Scientist: We start with a nanobody against the bacterial ribosomal silencing factor RsfS.

The target sequence is: MKFPTKDLLKKIVNLLEQHKAEDIVVLDLSELSYVTDFFVICTGRSETHLEALAEELEFGLKREGIMVWGVEGRKGGRWILLDYGDIVVHIFTPEGRLFFDLERIWNQARKVEPHSL

The starting design is: QVQLQESGGGLVQAGGSLRLSCTTSGLTLSGFVLSWFRQAPGEEREFVGAINGFNGRLDYADSVKGRFTISRDNAKNTFYLQMNSLKTEDTAVYYCAAVNLLLDSDYPRLVYWGQGTQVTVSS

In silico complex, binder last:
């Protein structure tokens, strides 16, 4: 069952904001990548906050019938990945965000304003 | 087809050293975050360390910082985990992984995993 991508994107951003994720950036990869259409990138304050953000996102979307395809990096890392198919969510500590450098790697991707969703 | 295979695991005494290798095929190391994870029995898989293949940055879990070193050899498509000053708590199955930074049609998965290699540290 496929949830409309823009609606899912809005739900993801809203849940992250509600749980105090910082510096949320949405990259439109739809013309650059075969693997996914969007990255949602944000920062949590600590490893514990990362885990809480991932859990709240999973539970919030699950209540609406939206199941994650995969989760990586859950323990001990500076990064958690949640794969929702057309949308991949990256939750980093500040150190992890600098380490991965995704925004520089994908600097040609269009940034989507979270409020325009 | 992307494949990752760990080697170099085994039994080692506490205080000793061991070097793990992750031999890759079907990928170019510079397009990936090249990572090591470990899993002890009954535990979740935990991050050990990584080298970002694009920018060369290194990151390590606090529990291994100063004792473990990650390196790579692009010509051999191999990256390594040098483990020094081993402790019994380092006993685990060690996995290598490649986190996909390229996201093109040649690499349809977000993360590629090895099969794991056992490291056992005896007292």
């Amino acid at each position: 069952m496929k949830f409309p991508t823009k609606d899912l994107l809005k739900k993801i951003v809203n849940l992250l904001e509600q749980h105090k994720a910082e510096d949320i950036v949405v990259l439109d990869l739809s013309e650059l990548s075969y693997v996914t259409d969007f990255f949602v990138i944000c920062t949590g304050r600590s490893e514990t906050h990362l885990e809480a953000l991932a859990e709240e996102l999973e539970f919030g979307l699950k209540r609406e019938g939206i199941m994650v395809w995969g989760v990586e990096g859950r323990k001990g890392g500076r990064w958690i990945l949640l794969d929702y198919g057309d949308i991949v969510v990256h939750i980093f500590t500040p150190e992890g965000r600098l380490f991965f450098d995704l925004e520089r790697i994908w600097n040609q991707a269009r940034k989507v304003e979270p409020h325009s969703l | 087809q992307v494949q990752l295979q760990e080697s170099g695991g085994g039994l080692v005494q506490a205080g000793g050293s061991l070097r793990l290798s992750c031999t890759t095929s079907g990928l170019t190391l510079s397009g990936f975050v090249l990572s090591w994870f470990r899993q002890a029995p009954g535990e979740e898989r935990e991050f050990v360390g990584a080298i970002n293949g694009f920018n060369g940055r290194l990151d390590y879990a606090d529990s291994v910082k100063g004792r473990f070193t990650i390196s790579r050899d692009n010509a051999k498509n191999t990256f390594y985990l040098q483990m020094n000053s081993l402790k019994t708590e380092d006993t685990a199955v060690y996995y290598c992984a490649a986190v996909n930074l390229l996201l093109d049609s040649d690499y349809p998965r977000l993360v590629y995993w090895g099969q794991g290699t056992q490291v056992t540290v005896s007292s």

How does it sit?

Colleague: Numbering runs sequentially along each chain, without an antibody scheme. The binder's Val33, Ala50 and Asn52 gather around the target's helical Phe99. In CDR3, Leu103 rests against target Val35, Phe39 and Trp106, and Leu110 against Val35, Leu81, Asp83 and Val88. Acidic binder residues pair with Lys75 and Arg78 in a target loop. Every structure and effect on binding here comes from computational prediction, not measurement.

Scientist: What does binder Ala50 to Ile do in CDR2?

Colleague: It is predicted to impair binding severely. Alanine sits against target Phe99, whereas isoleucine leaves no reliable model of the complex. There is probably too little room for a branched side chain.

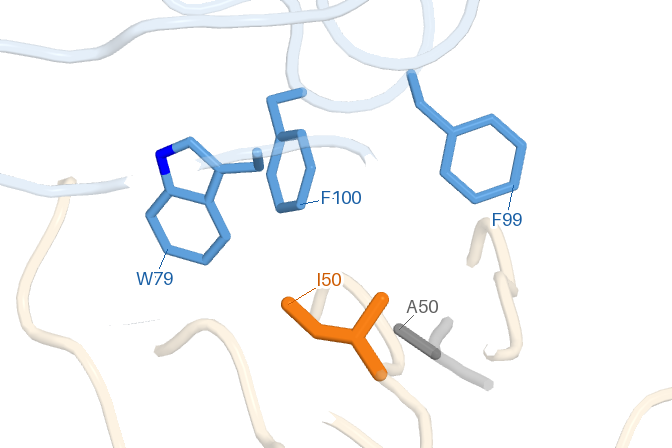
Ala50 to Ile, with the old side chain gray, the new one orange, and target Trp79, Phe99 and Phe100 blue. Throughout, dashed lines are the polar contacts of just the one model drawn; the discussion ignores those that don't recur across predictions.

Scientist: And Leu58 to Ile, also in CDR2?

Colleague: That is superior by the score and becomes the baseline, the design we build on and compare against. Both isomers only graze target Phe99, so the contacts don't explain the gain.

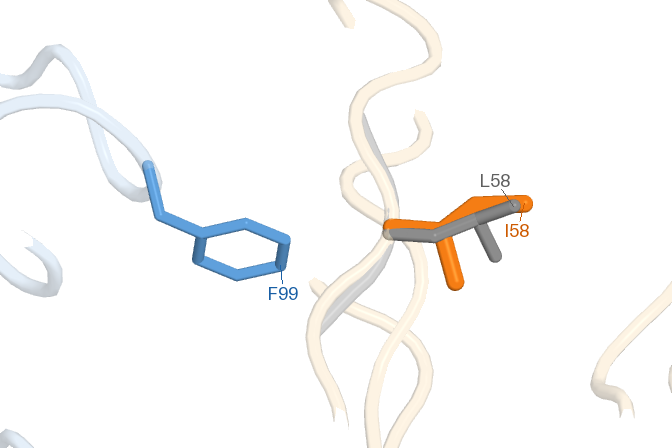
Leu58 to Ile beside target Phe99.

Scientist: What about Asn52 to Phe in that loop?

Colleague: It is far inferior by the score. Asparagine hydrogen-bonds to the backbone of target Phe99 and Phe100. A phenyl ring cannot, which may be why the binder can no longer be placed with confidence.

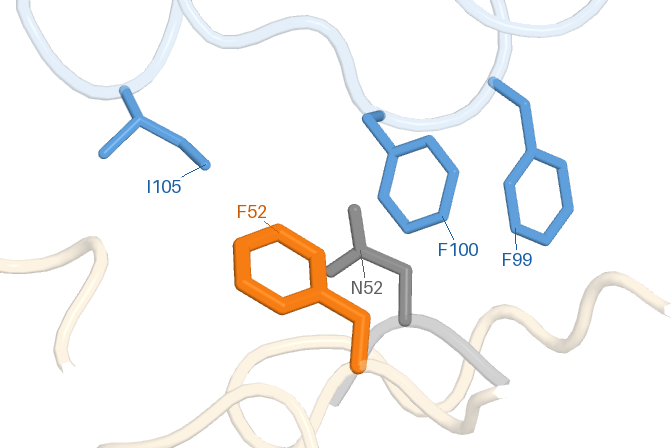
Asn52 to Phe with target Phe99, Phe100 and Ile105.

Scientist: Suppose CDR2 takes Asn55 to Met and Arg57 to Tyr together.

Colleague: The pair is predicted to impair binding. Met55 meets target Asp101 and Arg104, where asparagine made little contact. Tyr57 keeps arginine's contact with target Phe99 and hydrogen-bonds to Asp101. CDR3 also trades backbone hydrogen bonds: Leu103 loses its bond to target Tyr34, and Leu101 gains one to target Trp106. Added contacts need not help, and neither substitution can be blamed alone.

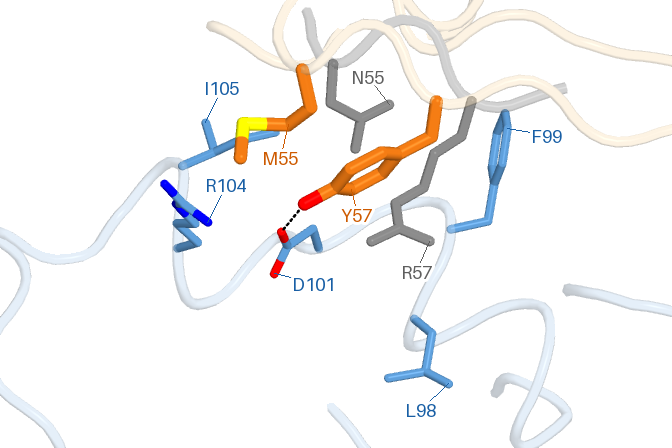
Asn55 to Met and Arg57 to Tyr near target Phe99, Asp101 and Arg104.

Scientist: How does Pro108 to Arg fare in CDR3?

Colleague: By the score, it is inferior. Either residue merely brushes target Val35, and the same backbone trade appears. Proline's rigidity may help shape the loop.

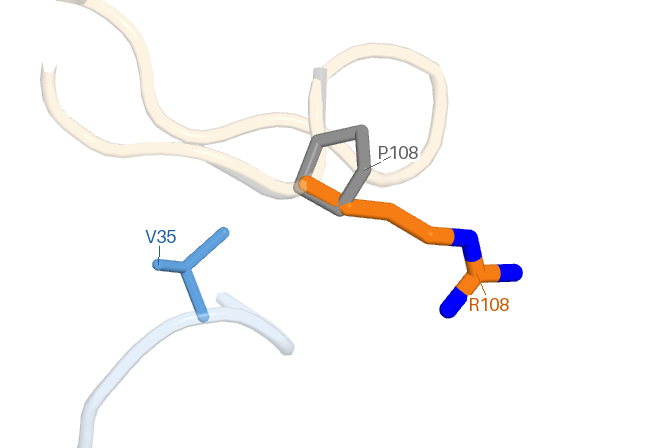
Pro108 to Arg beside target Val35.

Scientist: What of Val33 to Ile in CDR1 with Leu102 to Met in CDR3?

Colleague: Together they are predicted to impair binding greatly, and no dependable pose emerges. Val33 lay against target Phe99 and Phe100, while Leu102 hardly reached target Trp106. Crowding at position 33 is plausible, but this step doesn't isolate it.

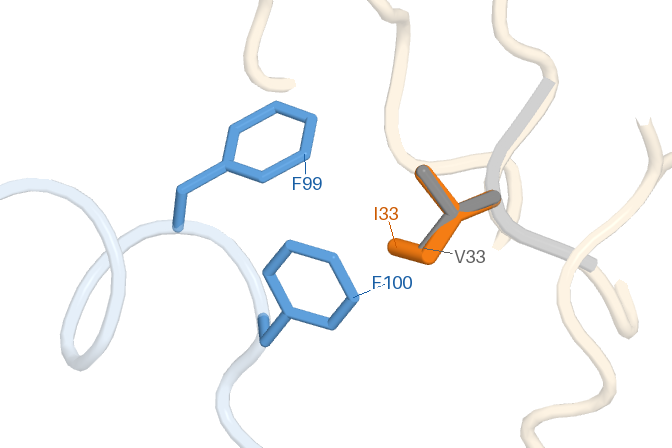
Val33 to Ile with target Phe99 and Phe100.

Scientist: And Phe54 to Arg in CDR2 with Ser105 to Lys in CDR3?

Colleague: That combination is inferior by the score. Position 54 still touches target Ile105, and binder position 105 still touches target Tyr34. Positive charges may suit these largely nonpolar partners poorly, though their separate effects are unknown.

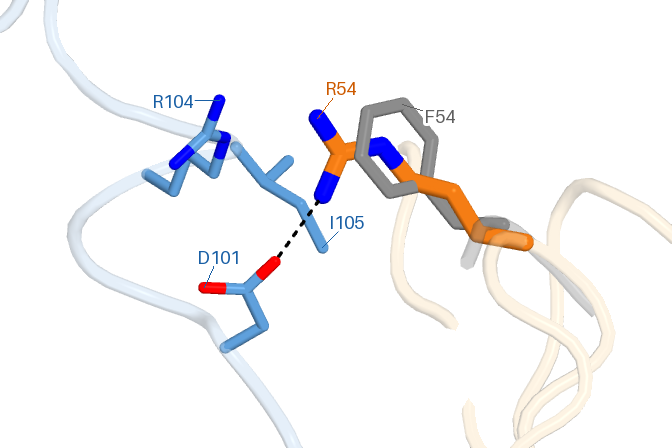
Phe54 to Arg near target Asp101, Arg104 and Ile105.

Scientist: What happens with Asp59 to Val in CDR2?

Colleague: Binding is predicted to be impaired. Aspartate lies against target Arg78 and Phe99 and forms a salt bridge with the arginine. Valine keeps only the Phe99 contact, suggesting that the charge pair matters.

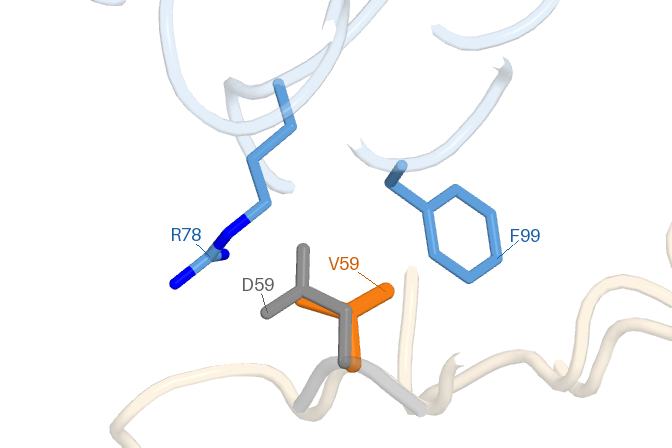
Asp59 to Val with target Arg78 and Phe99.

Scientist: And Asp59 to Trp?

Colleague: It is far inferior to the baseline by the score. Tryptophan reaches both target residues but makes no salt bridge. The binder shifts, probably to accommodate the bulk, and its Tyr60 loses a backbone hydrogen bond to target Arg78.

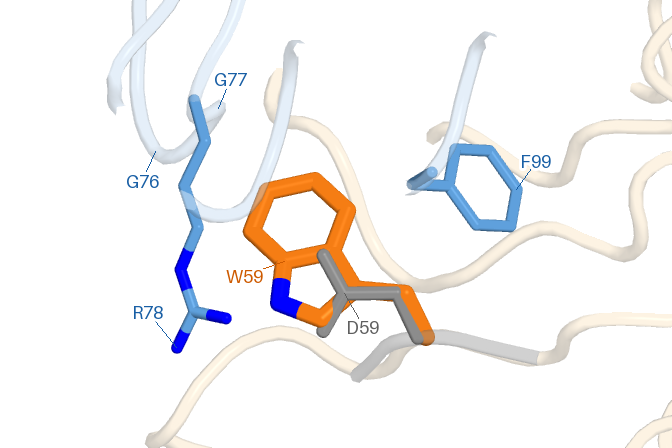
Asp59 to Trp near target Gly76, Gly77, Arg78 and Phe99.

Scientist: What does Leu110 to Pro do in CDR3?

Colleague: It is predicted to impair binding sharply. Proline retains target Leu81 and Asp83 but loses Val35 and Val88, and the CDR3 backbone trade recurs. It seems too short for this mostly hydrophobic patch, and may also distort the loop.

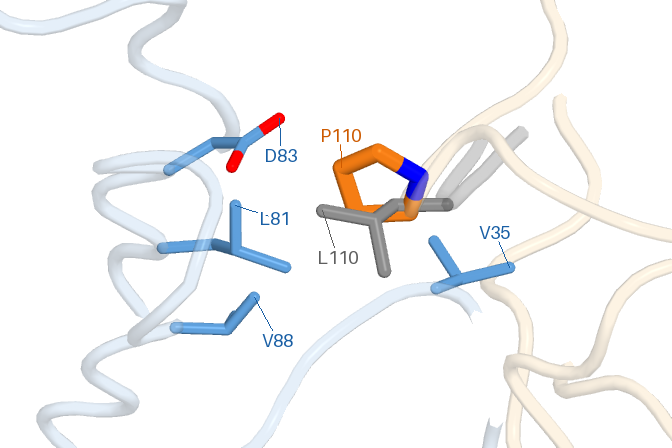
Leu110 to Pro with target Val35, Leu81, Asp83 and Val88.

Scientist: Back in CDR2, how about Ile58 to Phe?

Colleague: The score is essentially unchanged, so Ile58 stays. Like isoleucine, the ring only skims target Phe99.

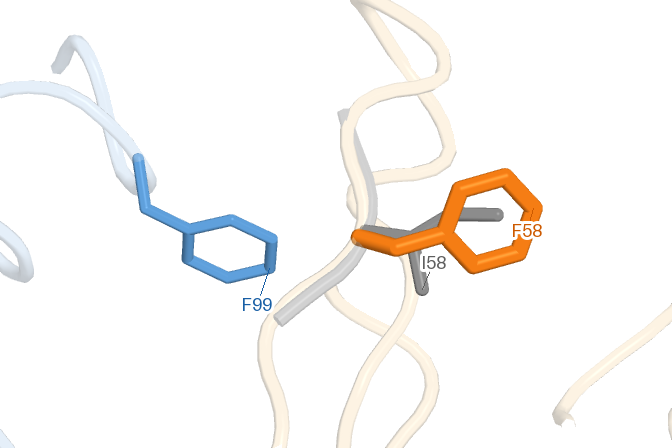
Ile58 to Phe beside target Phe99.

Scientist: And Leu110 to Phe in CDR3?

Colleague: That step is inferior by the score. Phenylalanine keeps leucine's partners and adds target Thr36, again with the backbone trade. Taken with proline, this suggests that the patch prefers leucine's particular size and shape.

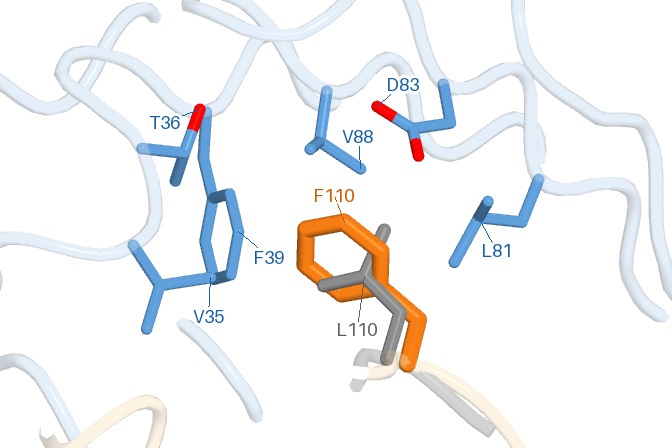
Leu110 to Phe among target Val35, Thr36, Leu81, Asp83 and Val88.

Scientist: What about Leu102 to Phe in the same loop?

Colleague: This is predicted to improve binding, and it joins Ile58 in the baseline. Leucine scarcely met target Trp106, whereas the ring settles against target Ile105, plausibly covering more hydrophobic surface. The backbone trade happens here too, so it is not in itself a sign of a poorer design.

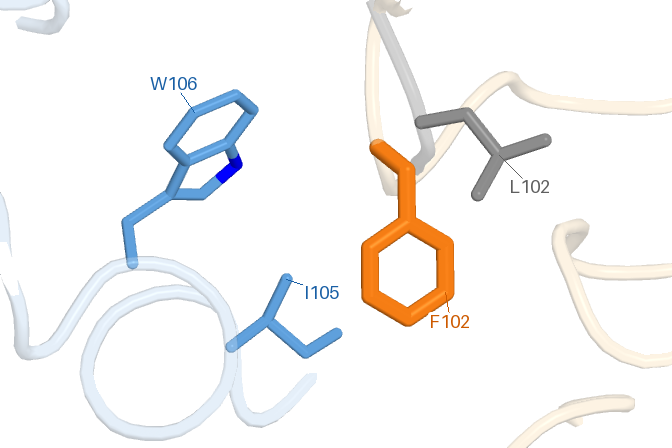
Leu102 to Phe with target Ile105 and Trp106.

Scientist: How does Asn55 to Leu turn out in CDR2?

Colleague: It is inferior by the score. In this baseline, Asn55 hydrogen-bonds to the backbone of target Phe99. Leucine gives that up and puts a nonpolar group against target Asp101. A new salt bridge from binder Arg57 to Asp101 apparently fails to compensate, perhaps because Arg57 also nears the target's positive Arg104.

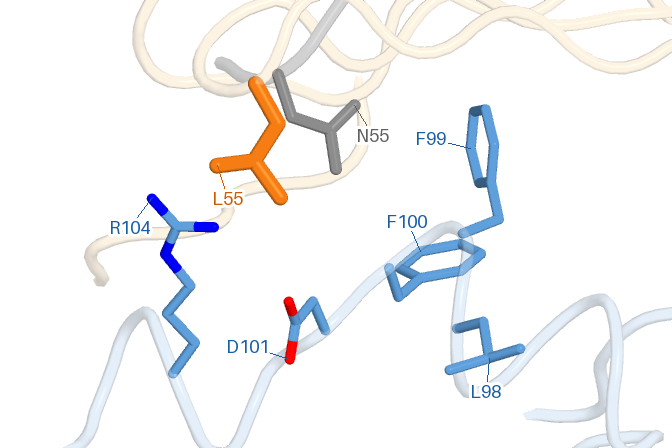
Asn55 to Leu near target Phe99, Asp101 and Arg104.

Scientist: And Gly31 to Lys in CDR1 with Phe54 to Tyr in CDR2?

Colleague: The pair is superior by the score, and both enter the baseline. Tyrosine preserves the aromatic contact with target Ile105, and position 31 has no consistent target partner before or after. The contacts leave the gain unexplained, and neither substitution earns sole credit.

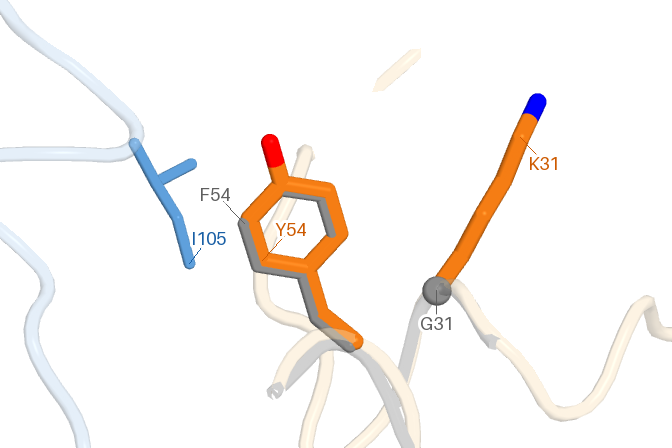
Gly31 to Lys and Phe54 to Tyr, with target Ile105.

Scientist: What about Asn55 to Tyr in CDR2 with Phe102 to Trp in CDR3?

Colleague: They are predicted to impair binding heavily. Tyr55 exchanges the bond to target Phe99's backbone for contact with Asp101 and Arg104, while Trp102 stays on target Ile105. Binder Asn52 loses its bond to target Phe100, and binder Tyr54 leaves Ile105. Either larger ring could be displacing its neighbours.

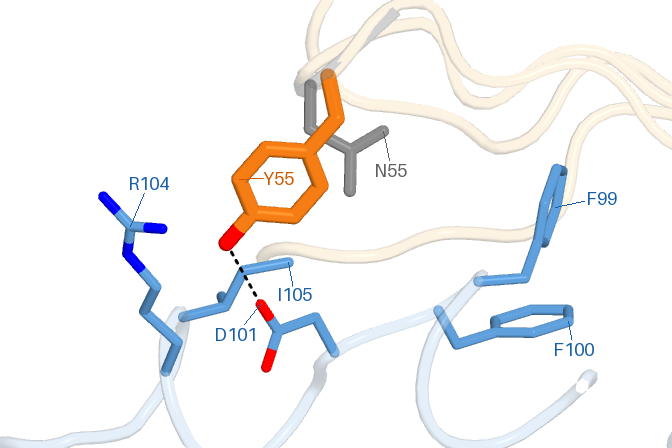
Asn55 to Tyr with target Phe99, Phe100, Asp101, Arg104 and Ile105.

Scientist: And Asp59 to Ser in CDR2?

Colleague: By the score, that is inferior. Serine still touches target Phe99 but loses Arg78 and the salt bridge, so being small and polar seems no substitute for the charge.

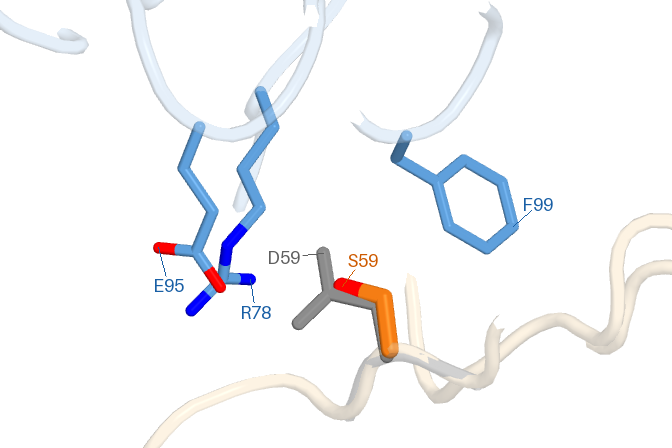
Asp59 to Ser near target Arg78, Glu95 and Phe99.

Scientist: Which design is best overall?

Colleague: The one carrying Gly31 to Lys, Phe54 to Tyr, Leu58 to Ile and Leu102 to Phe. It is far superior to the start by the score, and its interface is predicted with confidence.

Its sequence is: QVQLQESGGGLVQAGGSLRLSCTTSGLTLSKFVLSWFRQAPGEEREFVGAINGYNGRIDYADSVKGRFTISRDNAKNTFYLQMNSLKTEDTAVYYCAAVNLFLDSDYPRLVYWGQGTQVTVSS

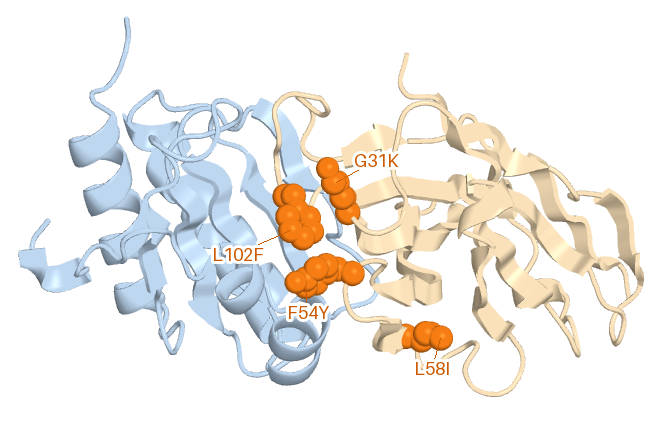
The final complex, with the target pale blue, the binder pale orange, and side chains that differ from the start as orange spheres.

Scientist: So what does this target want from a binder?

Colleague: Around target Phe99 and Phe100, the predictions favor a compact binder surface: Ala50 beside Val33, with Asn52 and Asn55 bonding to the target backbone. They favor an acidic Asp59 opposite target Arg78, and Leu110 on the strand patch around target Leu81. At target Ile105 they favor aromatic rings, with Phe102 supported on its own and Tyr54 only together with Lys31. At the edge of the interface, binder position 58 does about equally well with isoleucine or phenylalanine.

They argue against bulk at binder position 50, hydrophobic replacements for those asparagines, and removing the charge at 59. They also disfavor arginine in place of Pro108, and either proline or phenylalanine in place of Leu110.